Client: An exposed phenylalanine sits on a strand of my target, a DUF3168 domain-containing protein from Hyphomicrobiales. How does my minibinder meet it?

Target sequence: MTNLATRDAVKALVAALQSDTALGAFTITDRPARPSALPHIRVGPVSEEPWSTGTSNGAKLSVSLALTSRSGSFSLLVDAADAIAALLETPLTITAATSVVQRLTTTRFAHEPSGNLERATLSVALLIDLGDAP

Starting binder: PEIWRIKRAKRIRGGGYTYRLPEKPPGKPTTVRFEGNRIFLESDLNEVIYENLSEEQVREFREEAKELAKQ

Consultant: The structures and outcomes here are all computed predictions, not laboratory measurements. That phenylalanine is the target's F109. The binder's strand from E47 to E51 pairs with the target's backbone at T105, T107 and F109, laying V48 and Y50 against the ring. On the neighboring target helix, F74 meets the binder's Y19, Y50 and L53, while D79 and D82 form salt bridges with R11, and D82 also with R20. The binder has 71 residues, so any higher number belongs to the target.

Client: What does the first step, Y50→R, do?

Consultant: It ranks far worse than the start. Y50, on the pairing strand, lies against both F74 and F109, and with arginine the model cannot place the binder reliably. A charged group probably makes a poor substitute for a ring between hydrophobic side chains.

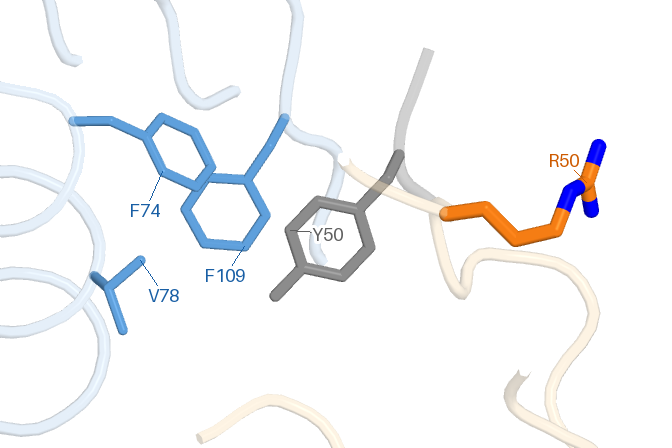
Y50→R near F74, V78 and F109, with the old side chain gray, the new one orange and target residues blue. Here and below, any dashes link polar atoms that lie close in one sampled model; some don't hold up in repeat predictions, and the text doesn't count them.

Client: And N46→S, in the loop before that strand?

Consultant: A large predicted gain, making this the running best. N46 touches L104 and T105 and hydrogen-bonds to the L104 backbone, whereas serine keeps only the T105 contact. Losing contacts does not explain the gain, though a smaller residue may ease the approach to the paired strands.

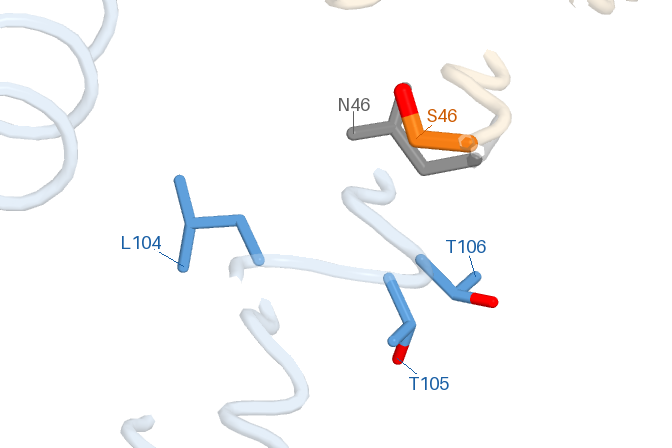
N46→S beside the target's L104, T105 and T106.

Client: With S46 in place, how does G16→Q fare?

Consultant: It is predicted to destabilize the complex severely. This loop glycine has no lasting target contact, yet the variant has no dependable binding pose. Glycine allows backbone angles that other residues resist, so the loop may need it for its shape.

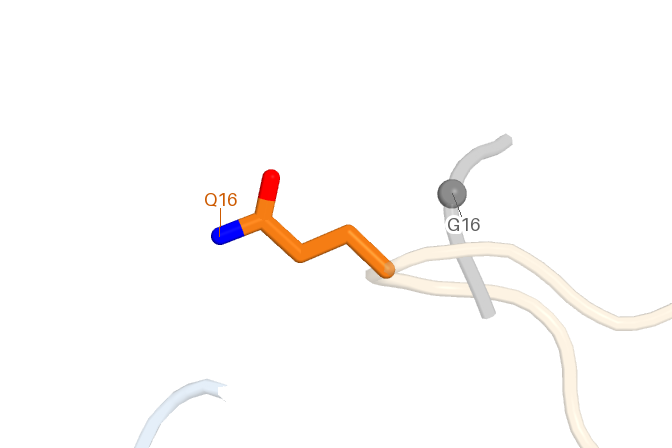
G16→Q, with no target residue close enough to draw.

Client: What about I49→E?

Consultant: That ranks far below the running best. I49 makes backbone hydrogen bonds with T107 and F109 and rests against R108. Glutamate could in principle pair with that arginine, but the docking becomes uncertain. Isoleucine's branched shape favors strands, which may matter more here.

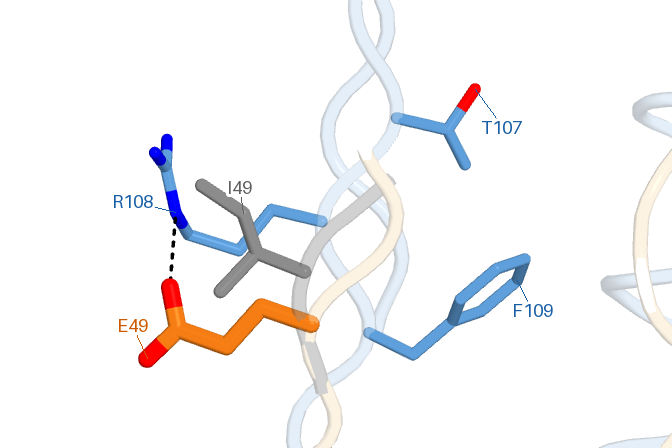
I49→E opposite the target's T107, R108 and F109.

Client: Suppose the mutation is R20→E.

Consultant: Expect it to hurt badly. R20, on the binder's third strand, reaches V78 and F109 and forms a salt bridge with D82. No convincing complex emerges with glutamate, plausibly because a negative charge now faces the aspartate.

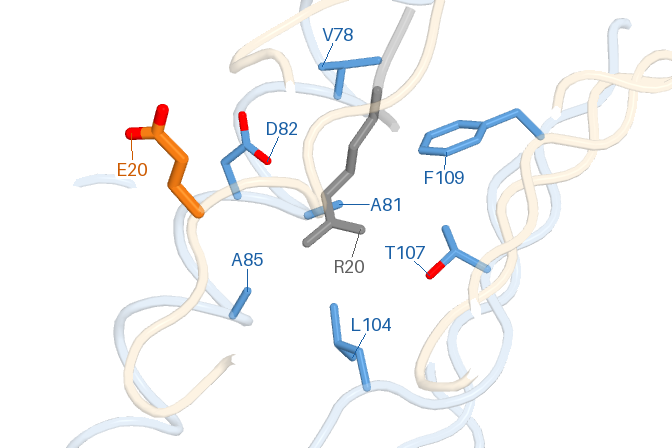
R20→E laid onto the earlier design's pose, near the target's V78, D82 and F109.

Client: On the same strand, what does Y17→R do?

Consultant: It is predicted to boost binding and becomes the running best. Tyrosine touches S73, while arginine leans on F74, perhaps through the nonpolar part of its chain. The design also gives up R20's contact with V78, L53's with F74 and Q57's hydrogen bond to H111, so the contacts leave the gain partly unexplained.

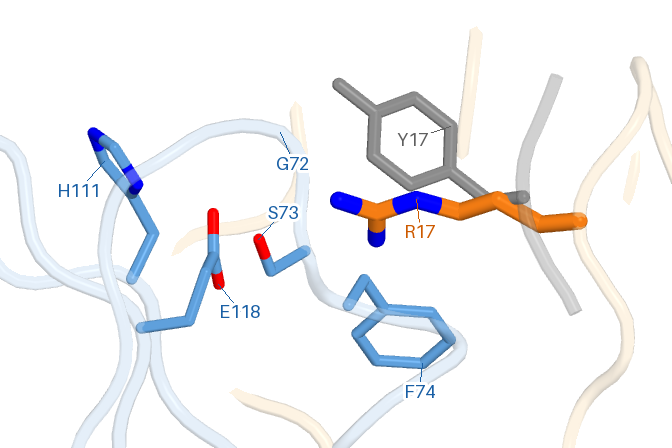
Y17→R near the target's S73, F74 and H111.

Client: Building on R17 and S46, how about I3→T?

Consultant: The ranking is essentially unchanged, so I3 stays. Neither residue, on the binder's first strand, keeps in touch with the target, which probably explains why added polarity matters little.

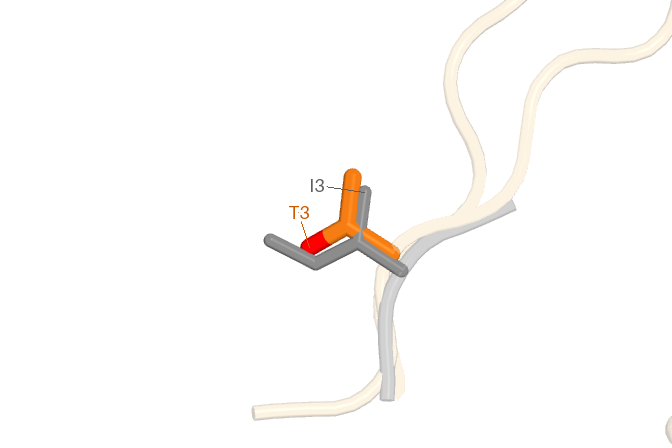
I3→T, with no target residue within drawing range.

Client: And R5→E, further along that strand?

Consultant: It comes out about level, and R5 is kept. Neither arginine nor glutamate engages the target consistently, so the reversed charge presumably has no partner there to attract or repel.

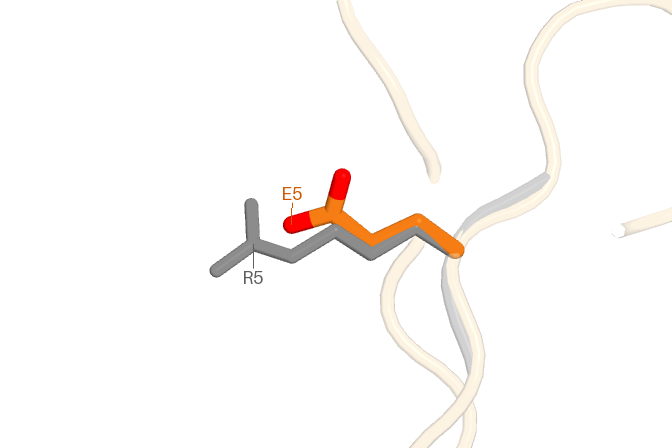
R5→E, shown without target residues because none is near enough.

Client: What happens with I49→W?

Consultant: A large predicted loss. The backbone pairing and R108 contact seen with isoleucine give way to an unresolved pose. Since an acid and a bulky aromatic both rank poorly, this position seems to prefer a compact, branched, nonpolar side chain.

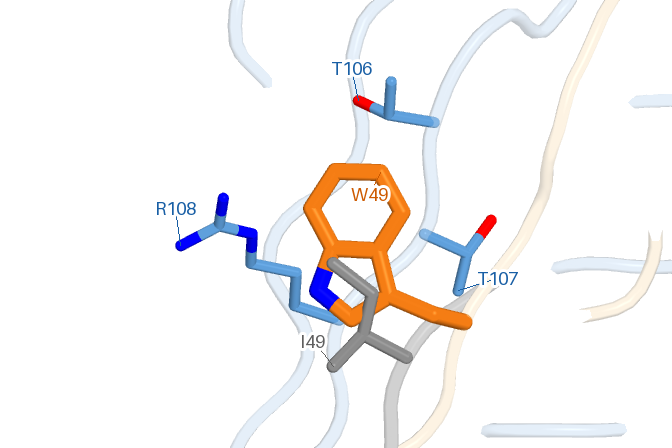
I49→W facing the target's T106, T107 and R108.

Client: How does E51→N do, at the end of the pairing strand?

Consultant: It is predicted to diminish binding sharply. E51 lies along R108 and forms a salt bridge with it. Asparagine keeps the backbone bond to F109 and touches A110, but loses R108. Elsewhere, R20 gains contact with F109 and R17 leaves F74. The missing charge pair is the likeliest cause.

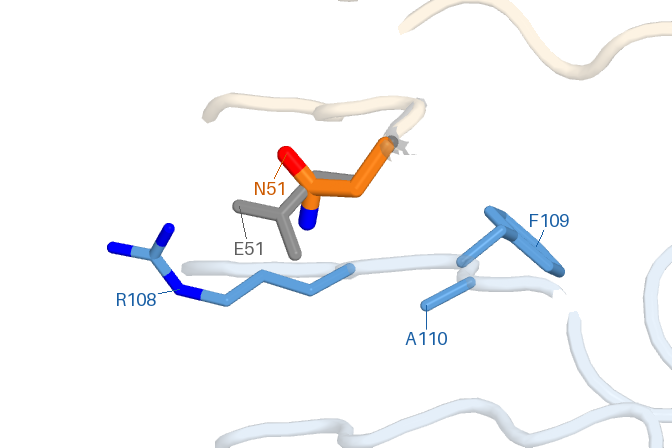
E51→N beside the target's R108, F109 and A110.

Client: What if the step is R20→V?

Consultant: It ranks much worse. Valine fits against V78 and F109 but cannot replace arginine's salt bridge with D82. Taken with the glutamate variant, this suggests that the position needs a positive charge and that hydrophobic contact alone falls short.

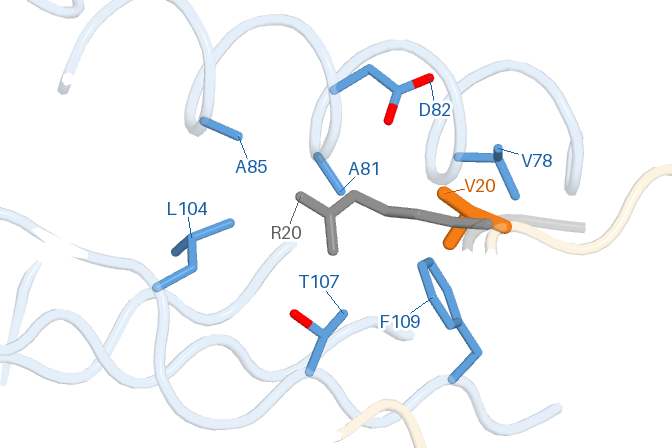
R20→V among the target's V78, A81, D82 and F109.

Client: And N52→G, in the loop after the pairing strand?

Consultant: That is expected to hurt. The asparagine's hydrogen bond to the H111 backbone disappears and the binder shifts. R17 and Y19 move from F74 to V78, R17 pairs with D79, and R11 loses D82. N52 may therefore help hold the binder in position.

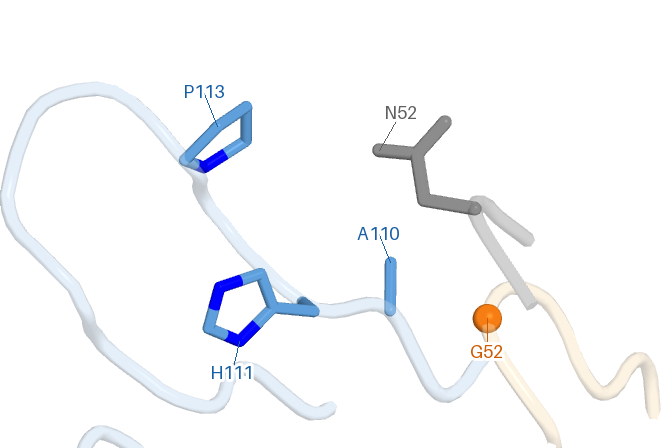
N52→G near the target's A110, H111 and P113.

Client: What does the reversion S46→N give?

Consultant: A predicted loss, so serine stays. Both residues touch T105, and this time asparagine makes no hydrogen bond to L104. The contacts cannot tell them apart, but the result agrees with the earlier preference for the smaller side chain.

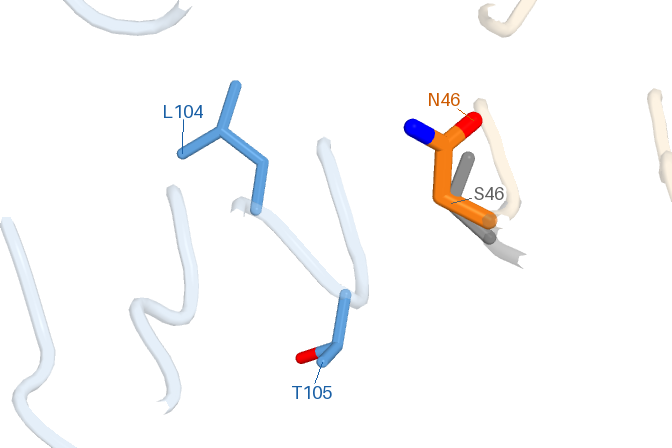
S46→N next to the target's L104 and T105.

Client: How about E51→K?

Consultant: The design drops far down the ranking. Lysine puts a positive charge where glutamate pairs with R108, and the model no longer settles on a pose. With neutral asparagine also ranking poorly, an acid appears to be what this spot needs.

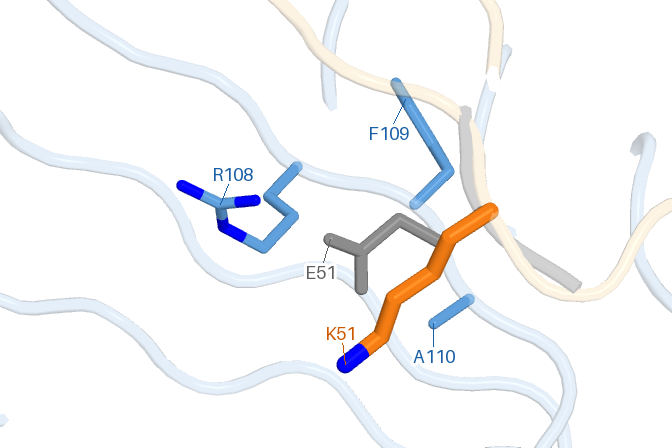
E51→K laid onto the earlier design's pose, by the target's R108, F109 and A110.

Client: What about R17→E?

Consultant: It is predicted to stabilize the complex, and takes over as the running best. Glutamate keeps the F74 contact, adds S73 and hydrogen-bonds to the F74 backbone. R20 regains V78 and F109, and L53 returns to F74, although E51 no longer lies snugly against R108. Arginine and glutamate both outrank tyrosine, so charge alone is an unlikely explanation. A flexible chain that reaches F74 may be the shared benefit, with the hydrogen bond giving glutamate the edge.

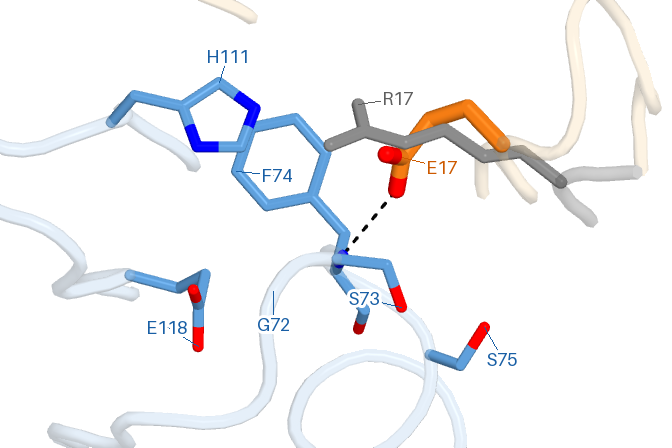
R17→E near the target's S73, F74 and S75.

Client: With E17 and S46 carried forward, how does Y19→R fare?

Consultant: It is expected to hurt a great deal. Y19, on the third strand, rests its ring on F74, and the arginine variant has no trustworthy placement. As with Y50, a charge seems unable to stand in for aromatic contact.

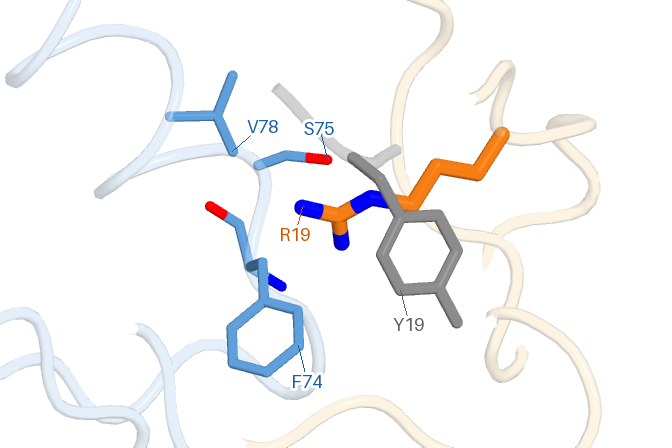
Y19→R laid onto the earlier design's pose, near the target's F74, S75 and V78.

Client: And V48→T?

Consultant: The predicted loss is large. V48 presses against F109 from the pairing strand. Threonine has nearly the same shape, yet the pose becomes doubtful, possibly because its hydroxyl is buried without a hydrogen-bond partner.

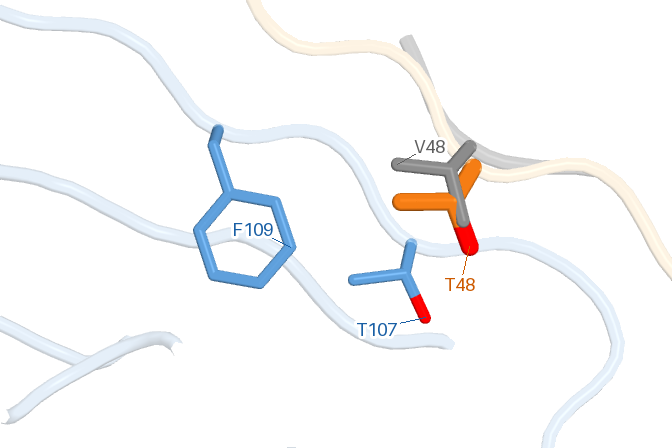
V48→T beside the target's T107 and F109.

Client: What does E23→P do?

Consultant: It ranks far worse. This loop glutamate only grazes A85 and L104, so lost contacts hardly explain why the model cannot dock the variant with confidence. Proline may restrict the loop's backbone in an unsuitable way.

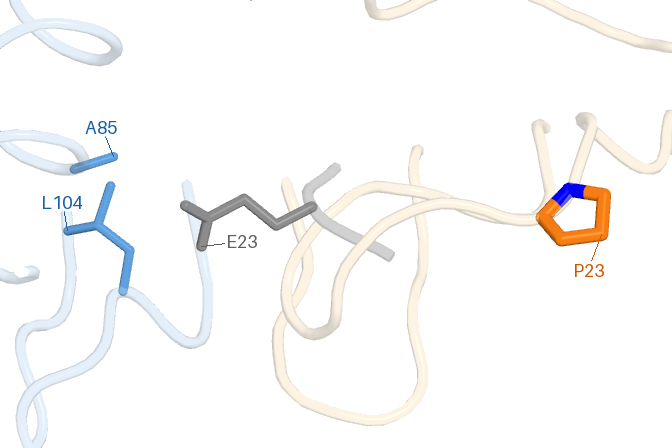
E23→P laid onto the earlier design's pose, near the target's A85 and L104.

Client: Which design comes out best overall?

Consultant: The one carrying Y17→E/N46→S. It ranks far better than the start, and its interface is predicted with confidence.

Final binder: PEIWRIKRAKRIRGGGETYRLPEKPPGKPTTVRFEGNRIFLESDLSEVIYENLSEEQVREFREEAKELAKQ

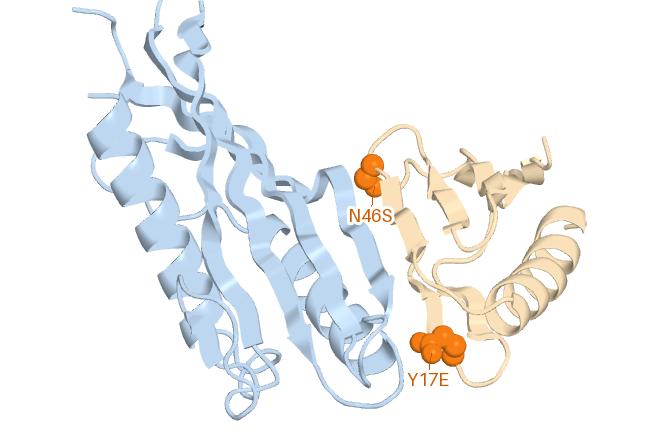
The whole final complex, with the target pale blue, the binder pale orange and the side chains changed by Y17→E/N46→S as orange spheres.

Client: So what does this target want from a binder?

Consultant: The predictions favor a strand paired with the target's T105 to F109, backed by hydrophobic cover for its phenylalanines. That means V48 against F109, aromatic Y19 and Y50 around F74, and branched I49 beside R108. They also favor complementary charges, with R20 facing D82 and E51 facing R108. R11 pairs with D79 and D82 too, though no step tests it.

At the edges, they favor a small serine at 46, N52 bonded to the H111 backbone, and glutamate at 17 reaching the F74 backbone. They disfavor polar or charged replacements at 19, 48 and 50, an acid or a bulky ring at 49, and removing or reversing the charge at 20 or 51. They also favor keeping G16 and avoiding proline at 23, even though those loop positions make little or no contact with the target.